# Reading a minibinder's interface with an NTF2 family protein

The target is a nuclear transport factor 2 (NTF2) family protein from Microbacteriaceae. Its site combines a glutamate-rich helix with a largely hydrophobic patch, formed where that helix meets neighbouring loop and strand residues.

Target sequence: MRRSHRLVAPAMLAALLLSGCVPSDPTPTPPPTPDATPVFASEEEALAAAEEAYGKYLETVAVVMADGGAKPERLRPLLTEELFEQESAGYEEFASNGWRGVGSTTFTMQLQRADLAAGGVVAYVCDDRSGLDIVDAEGRSVVLGDRPDLAASVVEFVWHDSLVLSSQEAWDGGGVC

The binder is a 65-residue miniprotein that faces the site with two helices.

Starting sequence: SREEIMRKYRRLLVRLAILKAALAAVSQSPYANSRGGRRAKRALRRAIDRTTKVIQILELILGPQ

Computed backbone of the complex, before any changes:
């Protein structure tokens, strides 16, 4: 079994060296302008923005569920395109069963971390579903009596002219609800 | 009916397990970093994520099982 190696001596860096661009030592060049104002001035501001964005998301979810899962595109400006596609599958399922939501979900939020410059936010959320019912076409609740009221998750937001939700995953580590 | 919802839920859990196994198989294959392998992994991740969201809708009814 013979594999000849390509023993290419790497002399190509000589061309780069011949660029010979020795930076002159010039402190008089204007300092680089610092990049623009960070998206958030503080973690408190980032958390408040995430709370507002998540609140609007849940409000819109309540409207979509009240309409039987119809017209989930109302969520599109609140989500990344990838997450919107995923959630649309859930509302297709909701609609196919003839279900409607009644009421809404409330929440509390705790900041996990923020990228103040770029506007990324990761937060823990405790959803309270005690005010949310789901009914069939006859108006009868389909929710099982032992459904927990509280559900913990970790949510991620990215900045696209506003915070949009990019992921939500269940949290099972405690300390959130 | 609640039995019907539970049967669908169990089917979706099986589907999710199959999709995750398929993603693992592609990721461990010699083709994982090929164009076709990367495309297959993206498609499997999308299917996993969509299936997970459907399961989450059913869990609004059933609670965690």
């Amino acid at each position: 079994m013979r594999r000849s190696h390509r023993l290419v001596a790497p002399a190509m860096l000589a061309a780069l060296l011949l660029s010979g661009c020795v930076p002159s030592d010039p402190t008089p060049t204007p300092p680089p302008t610092p990049d623009a104002t960070p998206v958030f001035a503080s973690e408190e501001e980032a958390l408040a923005a995430a709370e507002e964005a998540y609140g609007k998301y849940l409000e819109t979810v309540a409207v979509v569920m009240a309409d039987g899962g119809a017209k989930p595109e109302r969520l599109r400006p609140l989500l990344t395109e990838e997450l919107f596609e995923q959630e649309s599958a859930g509302y297709e399922e909701f609609a196919s069963n003839g279900w409607r939501g009644v009421g809404s979900t409330t929440f509390t939020m705790q900041l996990q971390r923020a990228d103040l410059a770029a506007g990324g936010v990761v937060a823990y959320v405790c959803d309270d579903r005690s005010g949310l019912d789901i009914v069939d076409a006859e108006g009868r609740s389909v929710v099982l009596g032992d459904r927990p009221d509280l559900a913990a998750s970790v949510v991620e937001f990215v900045w696209h002219d506003s915070l949009v939700l990019s992921s939500q995953e269940a949290w099972d580590g405690g300390g959130v609800c | 009916s609640r039995e019907e919802i539970m049967r669908k839920y169990r089917r979706l859990l099986v589907r999710l397990a199959i999709l995750k196994a398929a993603l693992a198989a592609v990721s461990q294959s010699p083709y994982a970093n090929s164009r076709g392998g990367r495309r297959a992994k993206r498609a499997l991740r999308r299917a996993i994520d969509r299936t997970t969201k459907v399961i989450q809708i059913l869990e609004l009814i059933l609670g965690p099982q």

In the starting model, binder Ile57, Leu58, Leu60 and Ile61, all on the second helix, cover the patch around target Phe94, Trp99, Ile134 and Val142. Binder Asp49, Arg50 and Lys53 lie along the acidic helix, while the binder's first helix contributes Arg2, Ile5 and Lys8.

Every structure and outcome here comes from prediction, with no affinity measured in a laboratory. Each mutant is built from and compared with the parent sequence, meaning the best design up to that point, and its replacements carry forward only if it improves on that parent.

## 1. Positions 54 and 62

Q: What happens on changing binder Val54 to Asp and Leu62 to Val?

A: Affinity is expected to fall sharply. Val54 rests against target Glu93, whereas Asp54 finds no lasting partner, plausibly because the acids repel. Position 62 touches target Leu144 with either side chain, so the aspartate is the likelier culprit.

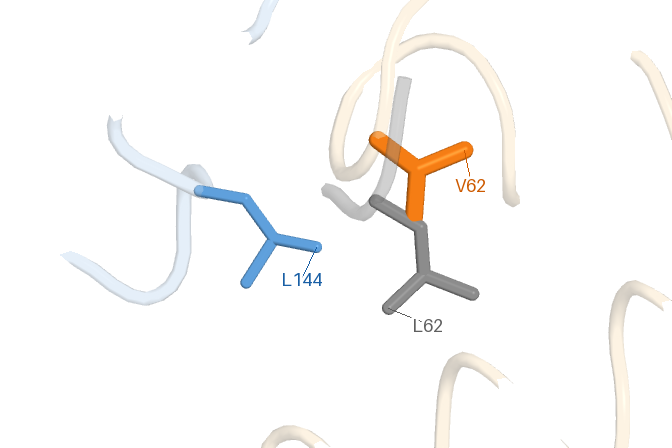
Binder Leu62 to Val beside target Leu144, with the old side chain in gray, the new one in orange and the target in blue. Each close-up shows one of several predicted models, with close polar atoms joined by dashes; the text counts only contacts that most of the models share.

## 2. Positions 8 and 60

Q: How does the binder fare with Lys8 to Leu and Leu60 to Arg?

A: This pair is expected to reduce affinity greatly. In the parent, Lys8 forms a salt bridge with target Glu93, and Leu60 nestles against target Arg129 and Ile134. The mutant cannot be placed reliably. Losing the bridge and bringing a positive charge near Arg129 could both contribute.

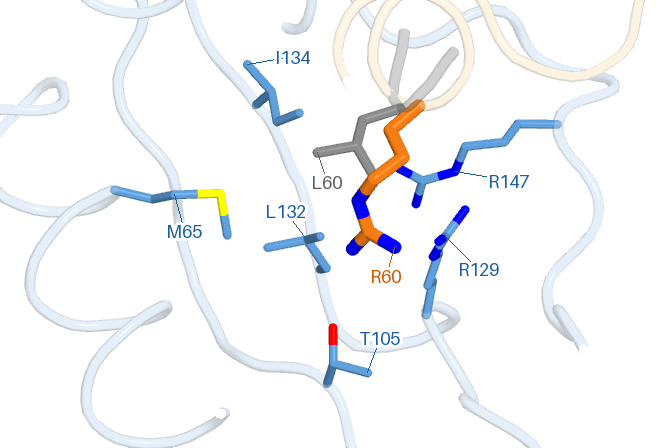
Binder Leu60 to Arg, laid onto the parent's pose, near target Arg129, Ile134 and Arg147.

## 3. Positions 2 and 49

Q: What about binder Arg2 to Leu with Asp49 to Arg?

A: The mutant is expected to enhance affinity and becomes the parent sequence. Asp49 hydrogen-bonds to target Gln86 but sits near the like-charged Glu82. Arg49 forms salt bridges with target Glu82 and Glu85, and binder Arg50 gains one with Glu92. Leu2 keeps the contact with target Leu144. Turning repulsion into attraction is a reasonable explanation, although neither replacement is tested alone.

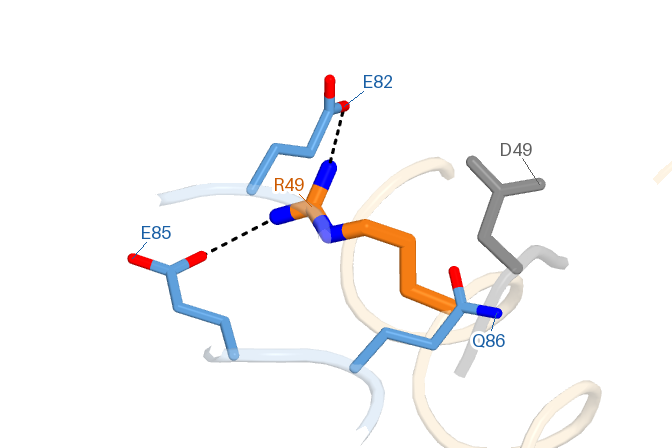
Binder Asp49 to Arg beside target Glu82, Glu85 and Gln86.

## 4. Positions 61 and 64

Q: What follows from binder Ile61 to Val and Pro64 to Ile?

A: Predicted affinity drops. Val61 preserves the contacts with target Trp99 and Val142 and the backbone hydrogen bond to Leu144. In the binder's tail, Ile64 gives up proline's contact with target Pro148, and elsewhere binder Ile57 loses target Tyr91. The shorter side chain, the more flexible tail or both may be responsible.

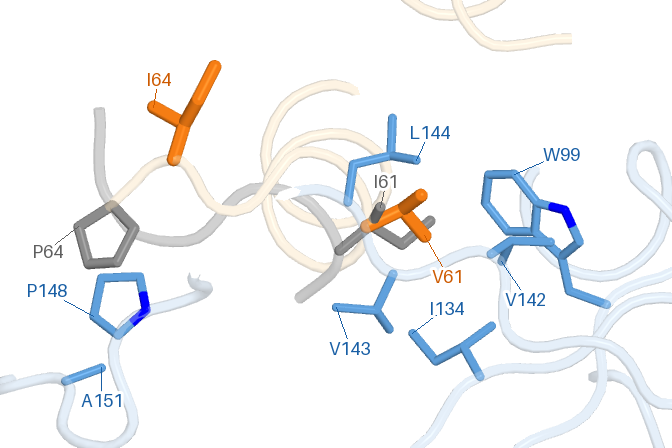
Binder Ile61 to Val and Pro64 to Ile, with target Trp99, Val142, Leu144 and Pro148.

## 5. Positions 57 and 60

Q: What is the effect of binder Ile57 to Phe and Leu60 to Lys?

A: Expected affinity stays about level, so the parent stands. Phe57 still meets target Gly90, Tyr91 and Phe94, though no longer Trp99. Lys60 leaves target Ile134, and its backbone hydrogen bond moves from target Arg147 to Arg129. The whole binder shifts, which may be how it accommodates these side chains.

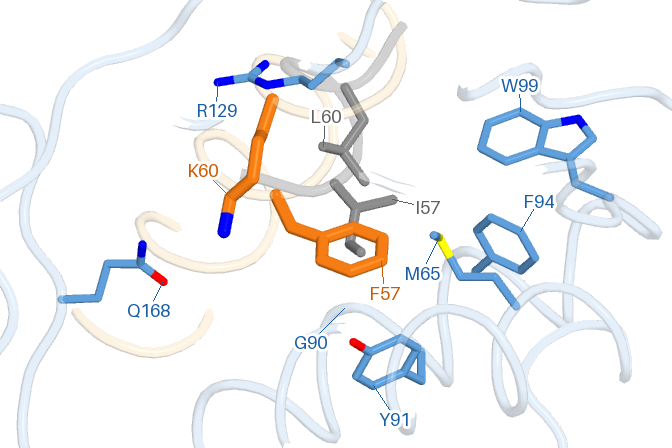
Binder Ile57 to Phe and Leu60 to Lys among target Tyr91, Phe94, Trp99 and Arg129.

## 6. Positions 50 and 60

Q: How do binder Arg50 to Ile and Leu60 to Asp play out?

A: A large loss of affinity is expected. The model finds no dependable arrangement, leaving only the parent's contacts as a guide. Isoleucine cannot reproduce Arg50's salt bridge to target Glu92, and aspartate seems a poor substitute for leucine against the nonpolar target Ile134.

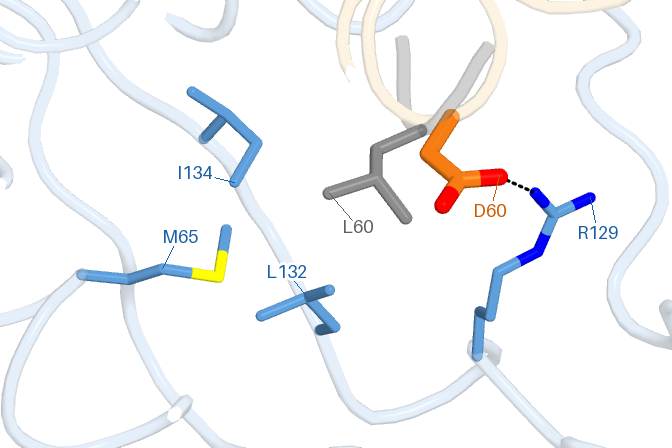
Binder Leu60 to Asp near target Met65, Arg129, Leu132 and Ile134.

## 7. Positions 54 and 60

Q: What if binder Val54 to Ser accompanies Leu60 to Arg?

A: Together they are expected to reduce affinity severely. Val54 leans on target Glu93 and Leu60 on Arg129 and Ile134, but with both made polar, the binder's placement becomes uncertain. Arg60 has now fared badly with different partners, which casts suspicion on it without isolating it.

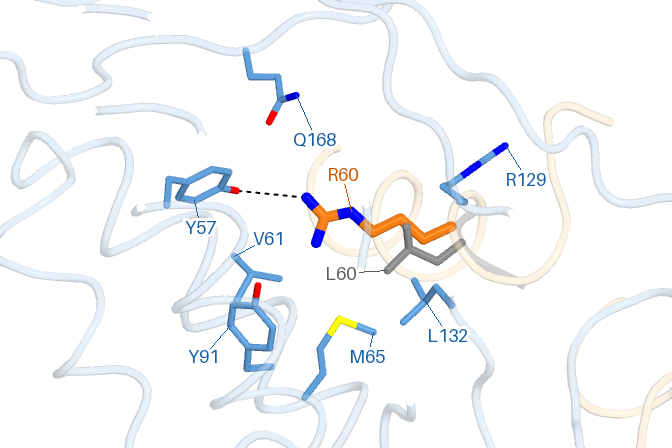
Binder Leu60 to Arg with target Met65, Tyr91, Arg129 and Leu132.

## 8. Positions 2 and 8

Q: On the binder's first helix, what do Leu2 to Ile and Lys8 to Gln do?

A: They leave predicted affinity essentially unchanged and are not kept. Ile2 touches target Leu144 as leucine does, and Gln8 trades the salt bridge with target Glu93 for a hydrogen bond. A neutral polar partner appears sufficient there.

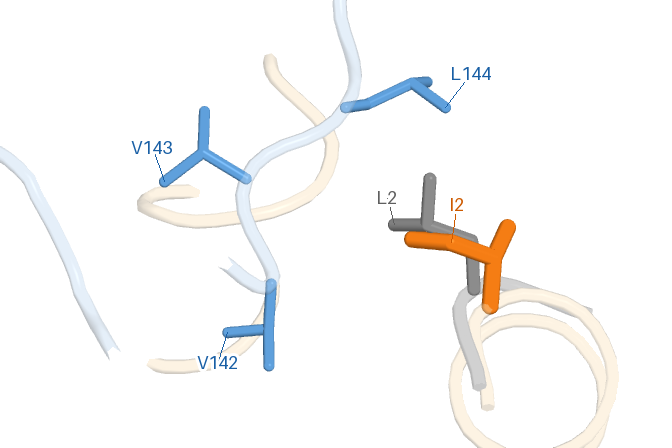
Binder Leu2 to Ile beside target Val142, Val143 and Leu144.

## 9. Positions 49 and 62

Q: What comes of binder Arg49 to Lys and Leu62 to Glu?

A: Little change in affinity is expected, and the parent remains. Lys49 keeps the salt bridge to target Glu82, though not the one to Glu85. Glu62 lies against target Leu144, which Leu62 only grazes in this parent. Lysine apparently supplies enough of arginine's chemistry, and position 62 seems not to need a hydrophobic residue.

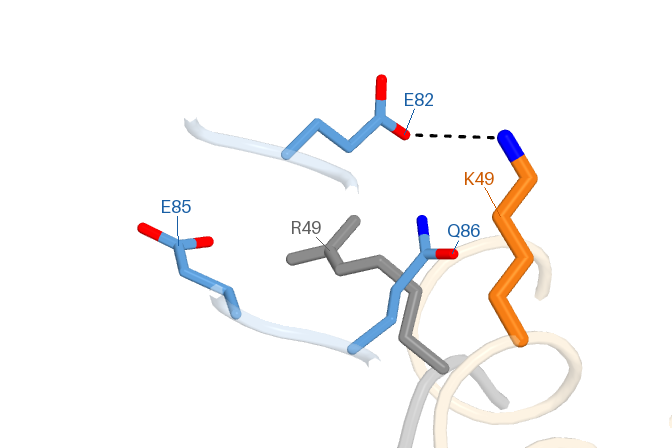
Binder Arg49 to Lys facing target Glu82, Glu85 and Gln86.

## 10. Positions 57 and 61

Q: How does the binder respond to Ile57 to Ser and Ile61 to Lys?

A: Its predicted affinity plunges. The parent's isoleucines cover target Gly90, Tyr91, Phe94, Trp99 and Val142, while the mutant has no trustworthy bound structure. A small polar residue and a charged one probably cannot shield this greasy surface from water as well.

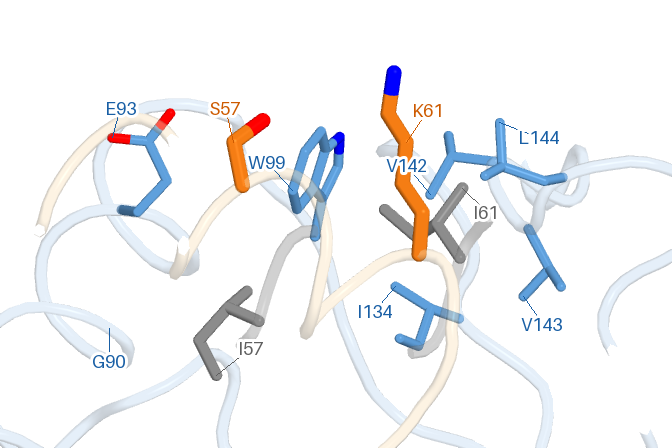
Binder Ile57 to Ser and Ile61 to Lys near target Gly90, Trp99 and Val142.

## 11. Positions 50 and 60

Q: Where do binder Arg50 to Val and Leu60 to Trp lead?

A: They are expected to reduce affinity substantially. Val50 stays against target Ala89 but cannot bridge to Glu92. Trp60 spreads further than leucine, reaching target Leu132 and Val143, yet binder Lys53 loses target Gly90 and Ile57 loses Tyr91. The bulky ring may disturb how the helix sits, so wider contact at one position need not help overall.

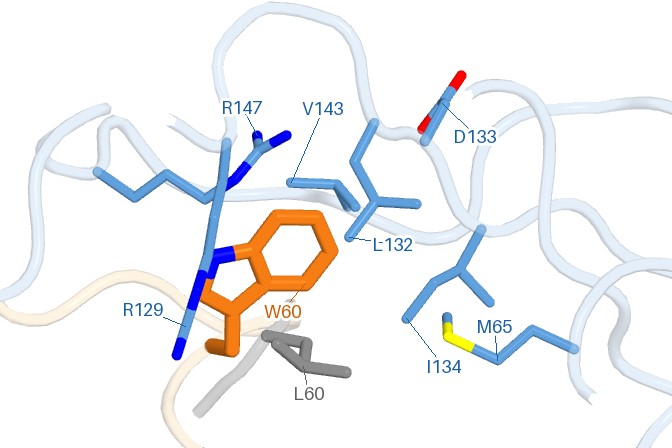
Binder Leu60 to Trp among target Arg129, Leu132, Ile134, Val143 and Arg147.

## 12. Positions 49 and 53

Q: What happens with binder Arg49 to Thr and Lys53 to Arg?

A: Much weaker binding is predicted. Thr49 touches target Gln86 but lacks the salt bridges to Glu82 and Glu85. Arg53, although still positive, loses lysine's bridge to target Glu87 and its contacts with Gly90 and Tyr91. Giving up this pairing and packing together may explain the drop.

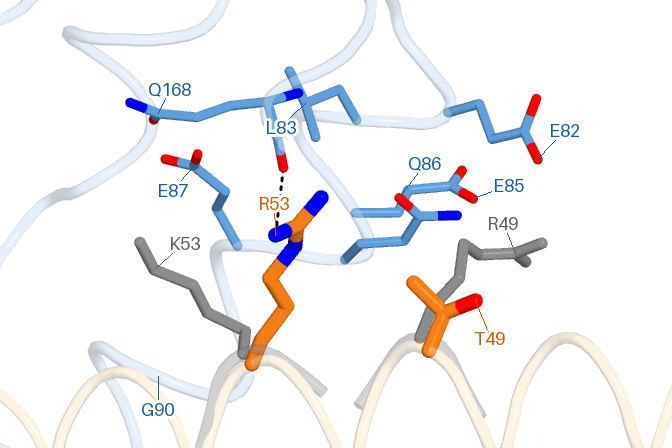
Binder Arg49 to Thr and Lys53 to Arg along target Glu82, Glu85, Gln86 and Glu87.

## 13. Positions 50 and 52

Q: And binder Arg50 to Gly with Thr52 to Ser?

A: This mutant is expected to reduce affinity. Gly50 forfeits the salt bridge to target Glu92 and hardly reaches Ala89, while Ser52 loses threonine's faint contact with target Gln86. The missing bridge may matter in this parent, as may glycine's tendency to loosen helices.

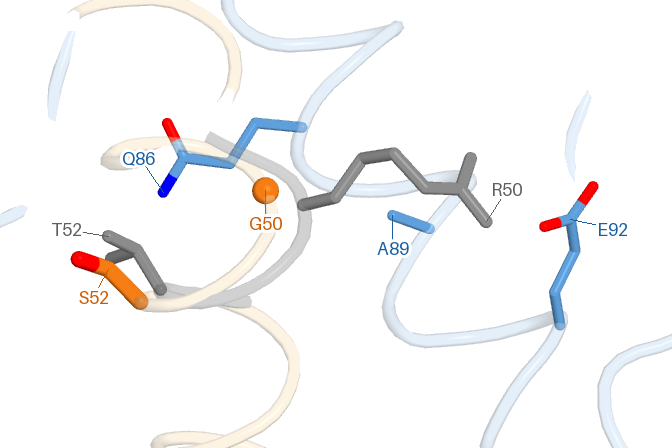
Binder Arg50 to Gly and Thr52 to Ser beside target Gln86, Ala89 and Glu92.

## 14. Positions 49 and 57

Q: What results from binder Arg49 to His and Ile57 to Met?

A: Affinity is expected to rise, and both replacements enter the parent sequence. His49 keeps target Gln86 without arginine's salt bridges. Met57 covers target Gly90, Tyr91 and Phe94 but leaves Trp99. Binder Arg50 and Lys53 gain hydrogen bonds to the target backbone at Glu85 and Gln168, respectively, while Lys53 loses its bridge to Glu87. Flexible methionine may fit more comfortably, but the contacts do not clearly explain the gain.

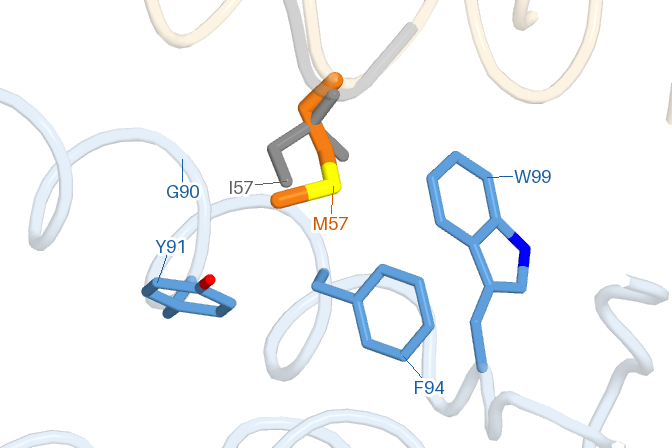
Binder Ile57 to Met with target Gly90, Tyr91, Phe94 and Trp99.

## 15. Positions 49 and 53

Q: How do binder His49 to Arg and Lys53 to Gly compare with that parent?

A: They are expected to enhance affinity, and this mutant takes over as parent. Arg49 adds contact with target Glu82 and a salt bridge to Glu85. Gly53 gives up lysine's contacts with target Glu87 and Gln168 and only skims Gln86 and Gly90. Meanwhile, binder Arg46 settles against target Glu85, and binder Thr52 and Gln56 engage Gln86, although Leu60 and Ile61 leave target Ile134. Removing the long side chain may let its neighbours approach, an effect inseparable here from arginine's return.

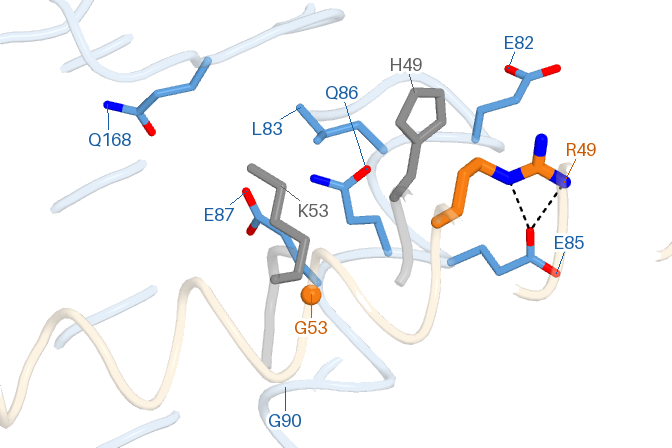
Binder His49 to Arg and Lys53 to Gly opposite target Glu82, Glu85, Gln86 and Gly90.

## 16. Positions 2 and 61

Q: What do binder Leu2 to Lys and Ile61 to Tyr bring?

A: The prediction is a steep fall in affinity. Lys2 still touches target Leu144. Tyr61 retains target Trp99 and Val142 and adds Val143, but the backbone hydrogen bond to Leu144 disappears. The larger ring may hold the backbones apart.

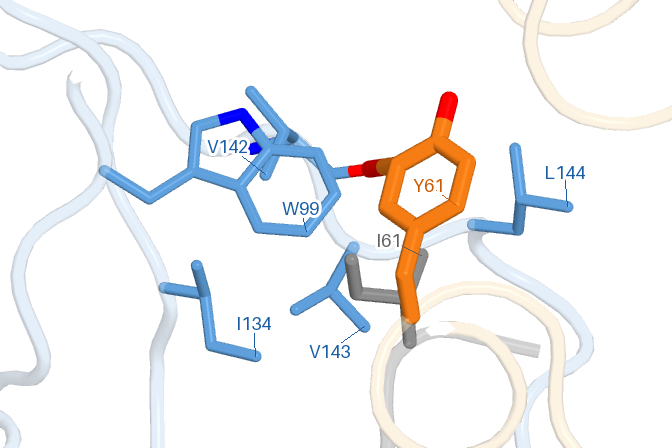
Binder Ile61 to Tyr among target Trp99, Val142, Val143 and Leu144.

## 17. Positions 46 and 50

Q: What is the outcome of binder Arg46 to Phe and Arg50 to Gly?

A: Predicted affinity holds roughly steady, and the parent is retained. Salt bridges to target Glu85 and Glu92 give way to glancing contacts with Glu85 and Ala89, which does not explain the tolerance. Gly50 also appears in the poorer mutant 13, so its cost may depend on the surrounding sequence.

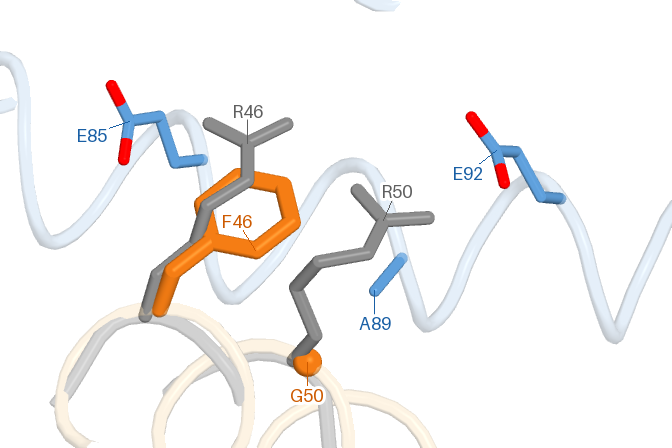
Binder Arg46 to Phe and Arg50 to Gly near target Glu85, Ala89 and Glu92.

## 18. Positions 2 and 64

Q: What about binder Leu2 to Trp and Pro64 to Val?

A: No appreciable shift in affinity is expected, so neither is adopted. Trp2 takes over the contact with target Leu144, and Val64 lets go of target Pro148. Binder Leu60 and Ile61 regain target Ile134. Proline looks dispensable here, hinting that Val61 contributes to the loss in mutant 4.

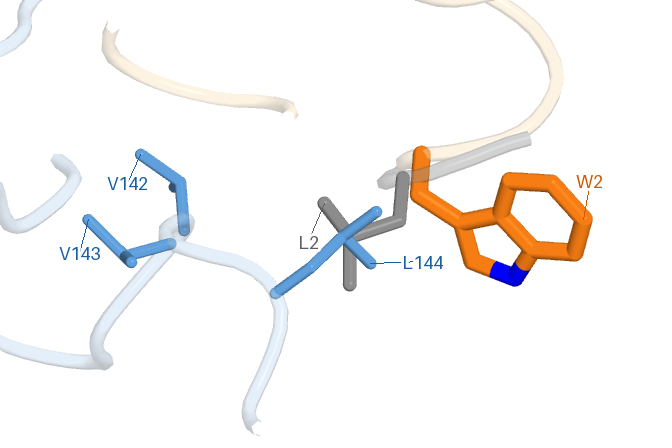
Binder Leu2 to Trp beside target Val142, Val143 and Leu144.

## The resulting design

Mutant 15 is the best overall and is expected to bind far more strongly than the start. It carries Arg2 to Leu, Asp49 to Arg, Lys53 to Gly and Ile57 to Met, and its interface is modelled with confidence.

Final sequence: SLEEIMRKYRRLLVRLAILKAALAAVSQSPYANSRGGRRAKRALRRAIRRTTGVIQMLELILGPQ

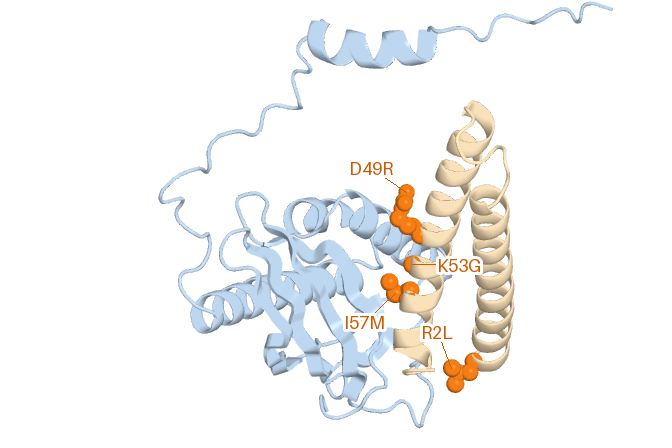
The whole final complex, with the target in pale blue, the binder in pale orange and side chains that differ from the start as orange spheres.

## What this target wants from a binder

Because the replacements come in pairs, preferences at single positions are inferences. The predictions chiefly favor a hydrophobic face on the binder's second helix: Met57 against target Tyr91 and Phe94, Leu60 against Met65 and Arg129, and Ile61 against Trp99 and Val142, with its backbone bonded to Leu144. Mutants with Arg, Asp or Trp at 60, or Val, Lys or Tyr at 61, fare worse, although Lys60 is tolerated alongside Phe57. The predictions also discourage Ser at 57 and Asp or Ser in place of Val54.

Along the target's acidic helix, they favor Arg or Lys at binder position 49, with His workable alongside Met57, and disfavor an acid facing target Glu82. Glycine suits position 53 when paired with Arg49. Individual salt bridges from binder positions 8, 46 and 50 can be spared in some settings, and positions 2, 62 and 64 accept varied side chains. The favored binder pairs a generally positive surface opposite the glutamates with well-fitted, medium-sized nonpolar side chains over the hydrophobic patch.